# Substitutions in a nanobody modelled against an HPt domain-containing protein

The target was an HPt domain-containing protein from a Chloroflexota bacterium.

Target sequence: MYVFNISIRVLDNYILRVGILQSMDDFDVEEWAEMQTKYVTHIISEIPKIKAALNSKDYEGLRIFGHNIKGSGGMYGFDDVTDVGFKMESLAKAEDFNSLEAVVGELETIINAKNCK

Starting nanobody, numbered sequentially along its chain: QVQLVESGGGLVQAGGSLRLSCAASGNIGDRYIVGWYRQTPGSQRELVATIYGRRSRSAGNTNYVDSVKGRFTISGDNAKNTVYLQMSSLKPEDTAVYYCNLDQPSGSGTDTYSYWGQGTQVTVSS

Predicted complex (target, then binder):
């Protein structure tokens, strides 16, 4: 069906997203895009705080932020944000500063790309 | 404007169950995302579970953090404008203030409709 090309992740959620078998018209693309834009804007507003947490080696703050975007990213249709969240949470637990610096850069890159649309 | 009220918290023994409610008053949109978060003193709020819902449809997509999968269930009742968190097999580590958060479409594009309740205390004794 219309969402089966995303089926790897959707098999976990297949019944929830597609198993109810609702068309894209049921989601109202404009309202969905508005919610996605607000989420992207929120993450952008958090980037300075996350960079400050990195610079002060606040690994618990980074862990919680990673934890939260891992849980929320996919709900807004952003699997790449979820993946970055997983990396950030794991690396923060390991207190791996250099890898966290790279992941924060990755987050900034992917989120800014979403804002340009 | 939407107001959120959490309820159902309390003191429970480990292994026990509680059902939290997040009741929304006011005009919520046709679609929404509700998240349950929890917070211990001196820490930031941590996500627990989310539900994407439609007012005209049955319960939507859900997501859970790893530490609660299989123990917690998030669900909605659109007729009552209420989202629930059913918590089972509770552990002392689940002790926290639980907050619900509502997100919904905005009419202005620059506003946020991220609403938070006042929280409800859950205490799990060993």
């Amino acid at each position: 069906m219309y969402v089966f090309n995303i089926s790897i992740r959707v098999l976990d959620n297949y019944i929830l997203r597609v198993g109810i078998l609702q068309s894209m018209d049921d989601f109202d693309v404009e309202e969905w895009a508005e919610m996605q834009t607000k989420y992207v804007t929120h993450i952008i507003s958090e980037i300075p705080k996350i960079k400050a947490a990195l610079n002060s080696k606040d690994y618990e703050g980074l862990r919680i932020f990673g934890h939260n975007i891992k849980g929320s990213g996919g709900m807004y249709g952003f699997d790449d944000v979820t993946d970055v969240g997983f990396k950030m949470e794991s690396l923060a637990k390991a207190e791996d500063f250099n890898s966290l610096e790279a992941v924060v850069g990755e987050l900034e890159t992917i989120i800014n790309a979403k804002n340009c649309k | 404007q939407v107001q959120l009220v959490e309820s159902g918290g309390g003191l429970v023994q480990a292994g026990g169950s509680l059902r939290l409610s997040c009741a929304a008053s006011g005009n919520i949109g046709d679609r929404y995302i509700v998240g349950w978060y929890r917070q211990t003193p001196g820490s930031q709020r941590e996500l627990v579970a989310t539900i994407y819902g439609r007012r005209s449809r049955s319960a939507g997509n859900t997501n859970y953090v790893d530490s609660v999968k299989g123990r917690f269930t998030i669900s909605g009742d659109n007729a009552k404008n209420t989202v629930y968190l059913q918590m089972s097999s509770l552990k002392p580590e689940d002790t926290a203030v639980y907050y619900c958060n509502l997100d919904q479409p905005s009419g202005s594009g620059t506003d946020t409709y991220s609403y938070w309740g006042q929280g409800t205390q859950v205490t799990v004794s060993s």

All structures and outcomes were computed predictions, and none was confirmed by experiment.

## 1. Positions 31, 104 and 109

With leucine in place of Arg31 (CDR1), tryptophan in place of Gln104 and arginine in place of Gly109 (both CDR3), the predicted association deteriorated. Leu31 lay against target Trp32 and Met35 but could not reproduce arginine's salt bridge to target Glu31. Trp104 preserved a backbone hydrogen bond to target Lys38, which Arg109 only grazed. The individual effects were unresolved, and the starting design remained the parent.

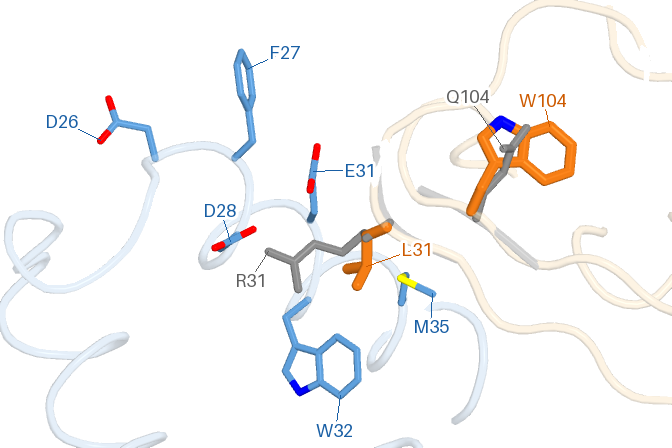
Leu31 and Trp104, with target Phe27, Glu31, Trp32 and Met35 (old side chains gray, new orange, target residues blue). These views use one predicted model apiece and draw its polar contacts as dashes; some don't hold up in repeat predictions, and the text doesn't count them.

## 2. Position 50

The predicted binding verdict on serine in place of Thr50 (CDR2) was much worse. Thr50 had rested against target Met75, whereas the candidate could not be placed reliably. Serine lacks threonine's methyl group, which probably supplied useful nonpolar contact.

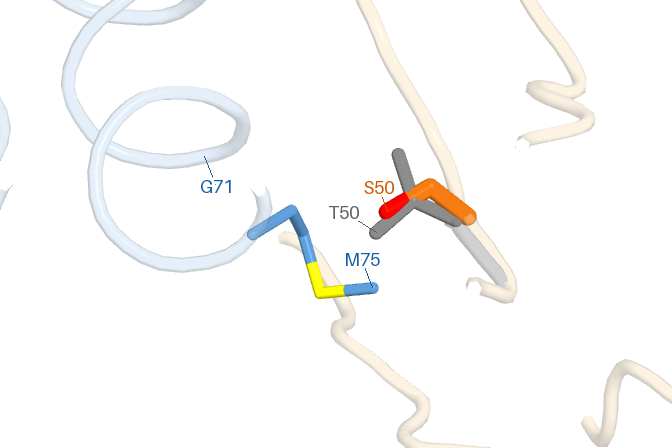
Ser50 overlaid on the parent's pose, with target Gly71 and Met75.

## 3. Positions 31, 33 and 52

Asparagine in place of Arg31, histidine in place of Ile33 (CDR1) and threonine in place of Tyr52 (CDR2) sharply lowered predicted affinity. No dependable binding mode emerged. In the parent, Ile33 had contacted target Met35 and Tyr76, and Tyr52 had met target Trp32. Smaller or more polar side chains may have covered this hydrophobic surface poorly, and the Arg31 charge was removed as well.

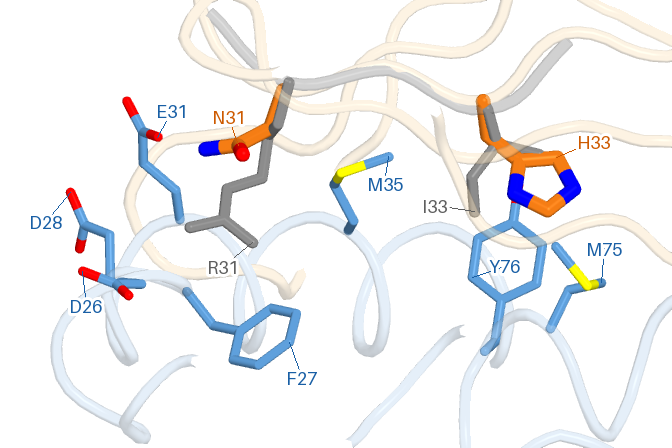
Asn31 and His33 overlaid on the parent's pose, with target Glu31, Met35 and Tyr76.

## 4. Positions 104, 108 and 109

Once CDR3 carried threonine in place of Gln104, glycine in place of Ser108 and serine in place of Gly109, predicted affinity was higher. Thr104 retained the backbone hydrogen bond to target Lys38, while positions 108 and 109 made no lasting contact. Binder Asp103 gained packing against target Met35, and binder Gly107 lost its backbone bond to target Glu34. This exchange did not clearly explain the gain. The candidate became the parent.

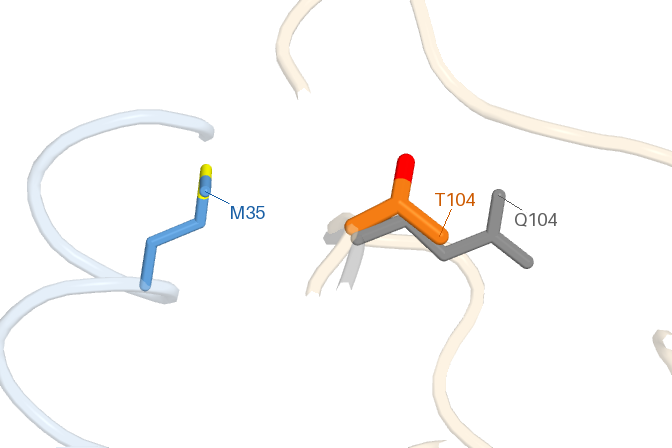
Threonine in place of Gln104, with target Met35.

## 5. Position 31

With serine in place of Arg31, the modelled association held about level. In this parent, Arg31 had formed a salt bridge with target Asp28 and packed against target Trp32 and Met35; serine only brushed target Glu31 and Met35. New contacts from binder Tyr52 to target Tyr14 and from binder Arg54 to target Asp26 may have compensated. The parent was retained.

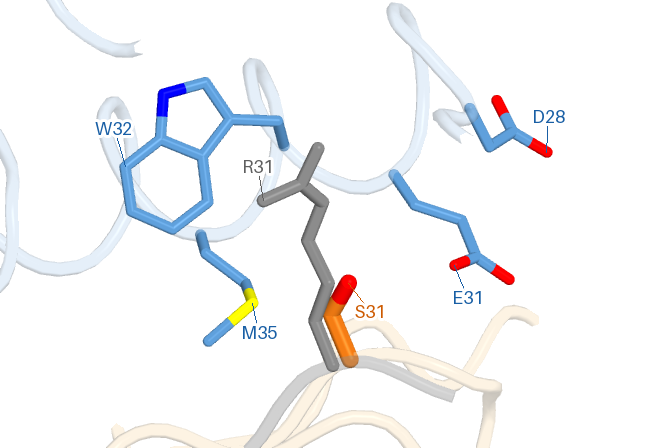
Ser31, with target Asp28, Glu31, Trp32 and Met35.

## 6. Positions 103, 112 and 113

For asparagine in place of Asp103, alanine in place of Thr112 and histidine in place of Tyr113, all in CDR3, the computed verdict was far weaker binding. The candidate's placement was uncertain. Asp103 had formed a salt bridge with target Lys38 and a hydrogen bond with target Tyr76, Thr112 had grazed that lysine, and Tyr113 had leaned on target His42. Neutral asparagine cannot form a salt bridge, a plausible but unisolated cause.

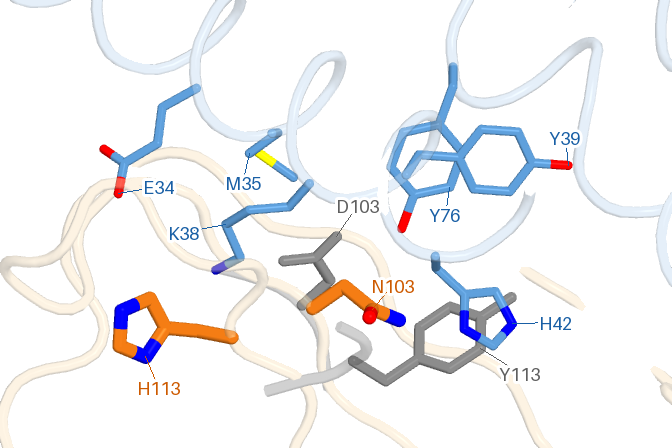
Asn103 and His113 overlaid on the parent's pose, with target Lys38, His42 and Tyr76.

## 7. Positions 31, 33 and 105

Glutamine in place of Arg31, tyrosine in place of Ile33 and glutamate in place of Pro105 (CDR3) greatly reduced predicted affinity. No convincing complex was obtained. Pro105 had packed against target Glu31 and Met35, so glutamate there risked charge repulsion. Tyrosine may also have crowded the space that Ile33 filled beside target Met35, Met75 and Tyr76.

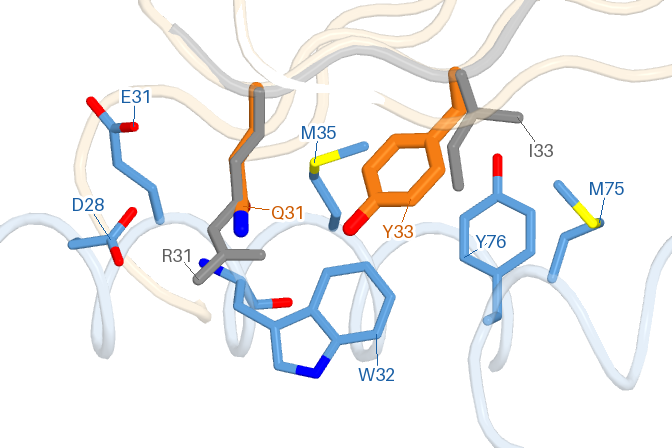
Tyr33 and Gln31 overlaid on the parent's pose, with target Asp28, Met35, Met75 and Tyr76.

## 8. Position 31

Once isoleucine stood in place of Arg31, predicted affinity was much lower, and the binding mode was unresolved. Losing the salt bridge to target Asp28 was an insufficient explanation, since serine had been tolerated. A branched, nonpolar side chain may have suited this partly acidic site or the CDR1 conformation poorly.

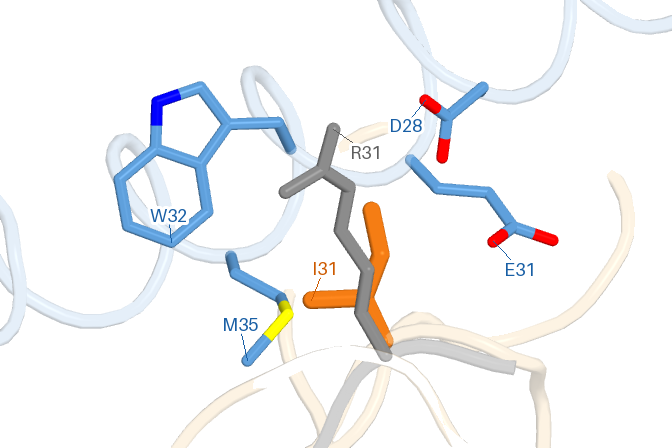
Ile31 overlaid on the parent's pose, with target Asp28, Glu31, Trp32 and Met35.

## 9. Positions 30, 52 and 107

With valine in place of Asp30 (CDR1), lysine in place of Tyr52 and aspartate in place of Gly107 (CDR3), the predicted association improved. Val30 made no stable contact but removed a negative charge near target Asp28. Whereas tyrosine had packed only against target Trp32, Lys52 also reached target Asp25 and Met75 and hydrogen-bonded to the Met75 backbone. Asp107 formed a salt bridge with target Lys38, and binder Arg31 regained one with target Glu31. All three substitutions entered the new parent.

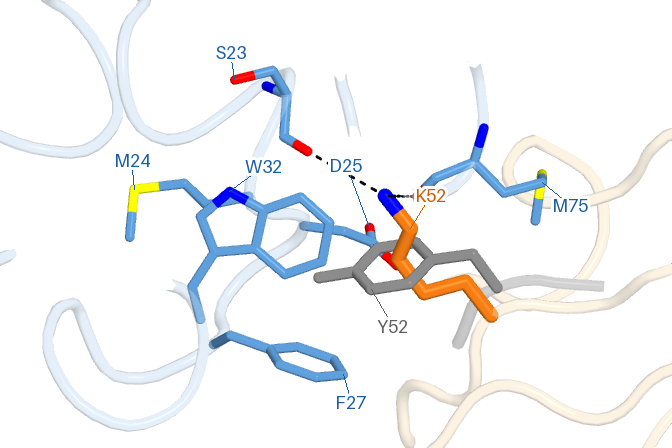
Lysine in place of Tyr52, with target Asp25, Trp32 and Met75.

## 10. Positions 33, 109 and 111

The modelled verdict on arginine in place of Ile33, leucine in place of Ser109 and arginine in place of Asp111 (CDR3) was much poorer binding. No reliable pose was found. Arg33 brought charge to a nonpolar contact with target Met35 and Tyr76, and Arg111 replaced a hydrogen-bond partner of target His42. Either could have contributed, as could Leu109, although serine there had only skimmed target Lys38.

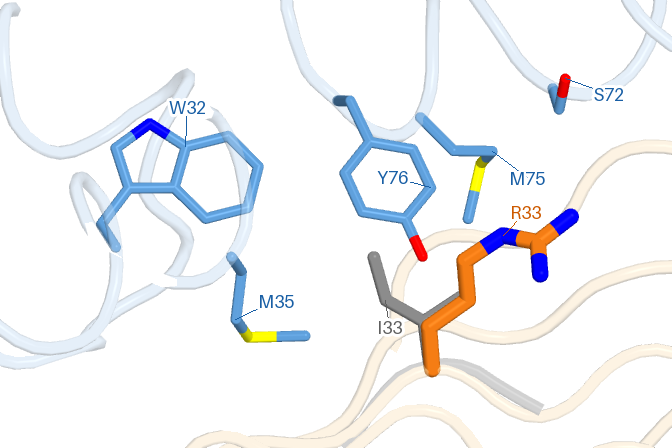
Arg33 overlaid on the parent's pose, with target Trp32, Met35, Met75 and Tyr76.

## 11. Position 33

Valine in place of Ile33 lowered predicted affinity steeply. The packing of isoleucine against target Met35 and Tyr76 gave way to an uncertain pose. Valine is similarly hydrophobic but one carbon smaller, suggesting that this site required a close fit as well as nonpolar character.

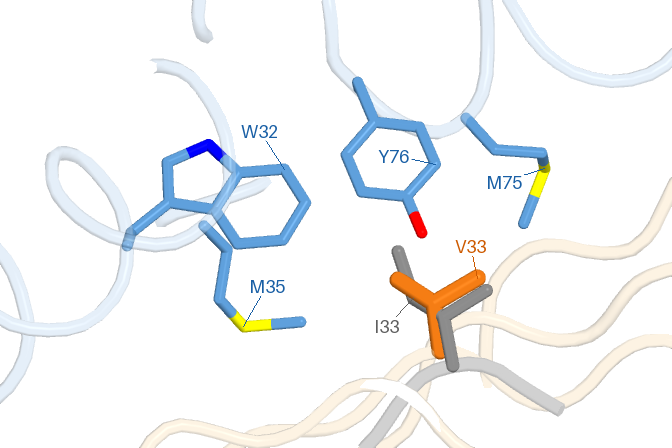
Val33, with target Trp32, Met35, Met75 and Tyr76.

## 12. Position 52

Once tyrosine was restored in place of Lys52, predicted affinity was lower. Tyrosine kept only the contact with target Trp32. The pose shifted, and the salt bridges from binder Arg31 to target Glu31 and from binder Asp107 to target Lys38 disappeared. This reversal supported keeping lysine, whose flexible chain and terminal amine probably suited a hydrophobic patch bordered by an acidic loop.

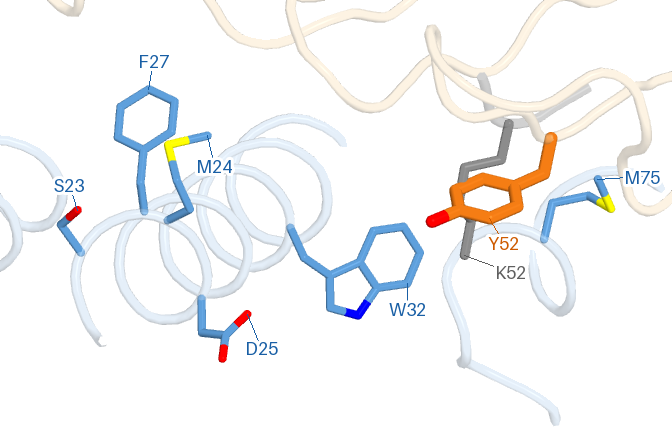
Tyrosine in place of Lys52, with target Asp25, Trp32 and Met75.

## 13. Position 104

With glutamine restored in place of Thr104, the computed association deteriorated severely, and no pose could be trusted. Both residues had made the same backbone bond to target Lys38 in earlier designs, so contacts did not explain the loss. Threonine may have supported the CDR3 conformation in this parent, although the starting design had accommodated glutamine.

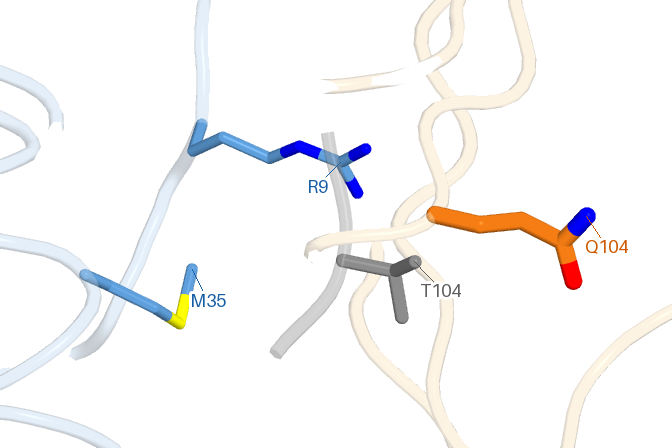
Glutamine in place of Thr104, with target Arg9 and Met35.

## 14. Position 103

For threonine in place of Asp103, the predicted verdict was far worse binding. The candidate lacked a credible pose. Aspartate had packed against target Met35 and Tyr76 while engaging target Lys38 by charge and Tyr76 by a hydrogen bond. Together with the earlier asparagine candidate, this suggested a need for the carboxylate.

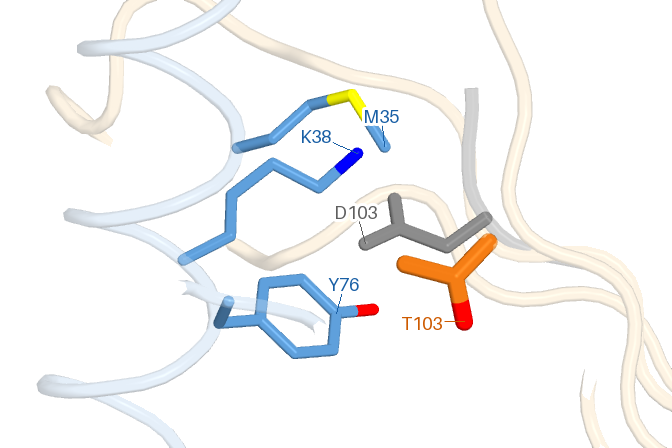
Thr103 overlaid on the parent's pose, with target Met35, Lys38 and Tyr76.

## 15. Positions 33, 51 and 104

Phenylalanine in place of Ile33, asparagine in place of Ile51 (CDR2) and glutamine in place of Thr104 cut predicted affinity heavily. The complex was poorly defined. The ring may have been too bulky beside target Met35 and Tyr76, while Ile51 had made only marginal contact with target Met75. Because Gln104 alone had caused a large loss, neither accompanying substitution could be judged.

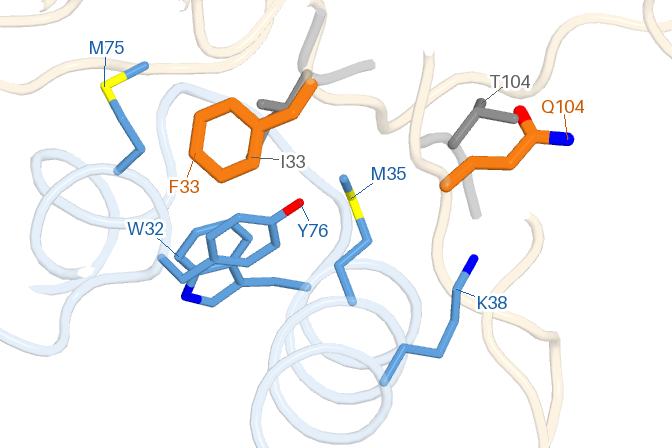
Phe33 and Gln104 overlaid on the parent's pose, with target Met35, Lys38 and Tyr76.

## 16. Position 107

Once glycine was restored in place of Asp107, predicted affinity was higher. Glycine made no persistent contact, and both the Asp107 salt bridge and the packing of binder Thr112 against target Lys38 were lost. The contacts therefore did not explain the gain; greater loop freedom or less negative charge near target Glu34 may have helped. The substitution was kept.

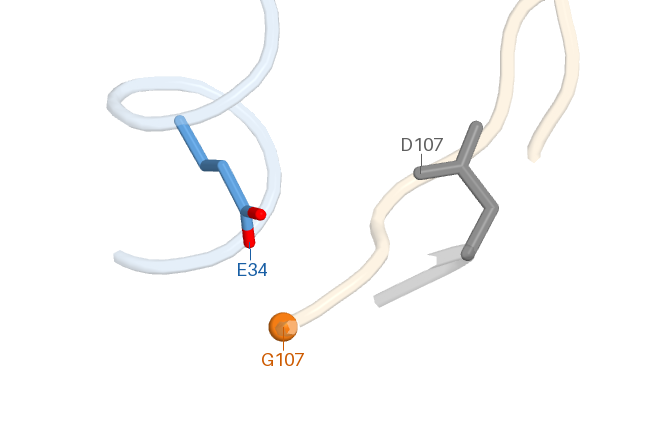
Glycine in place of Asp107 in the superimposed binders, with target Glu34.

## Final design and target preferences

Candidate 16 was the best design, with a confidently modelled interface and far better predicted binding than the start. It carried the substitutions Val30, Lys52, Thr104, Gly108 and Ser109.

Final sequence: QVQLVESGGGLVQAGGSLRLSCAASGNIGVRYIVGWYRQTPGSQRELVATIKGRRSRSAGNTNYVDSVKGRFTISGDNAKNTVYLQMSSLKPEDTAVYYCNLDTPSGGSTDTYSYWGQGTQVTVSS

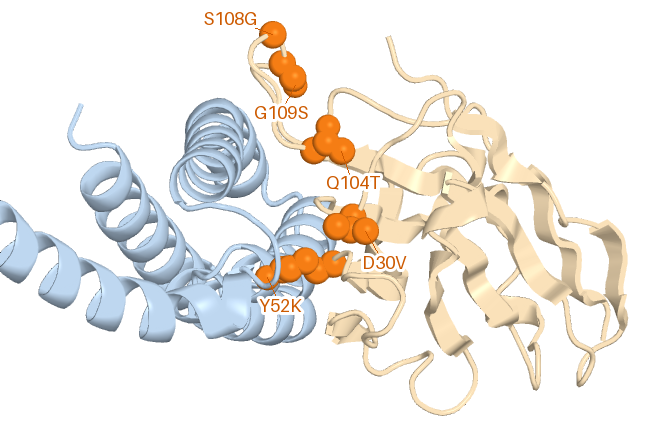
The final complex, with the target pale blue, the binder pale orange and side chains differing from the start as orange spheres.

The predictions favored close nonpolar packing on target Trp32, Met35, Met75 and Tyr76, supplied by binder Ile33, Thr50 and the chain of Lys52. They also favored a carboxylate at binder position 103, facing target Lys38 and Tyr76, and threonine at 104. Binder Arg31, Arg54 and Arg55 paired with target Glu31, Asp25 and Asp26, respectively, although serine was tolerated at 31 in an earlier parent. Binder framework residues 44–47, 63, 65 and 66 engaged the target helix from Arg63 to Met75 but were never varied.

The predictions disfavored trimming binder positions 33 or 50, neutralizing 103, and placing isoleucine at 31, tyrosine at 52 or glutamine at 104. Aromatic or charged residues at 33 appeared only in poorly performing combinations. At 107, glycine was preferred to aspartate, even at the cost of a salt bridge.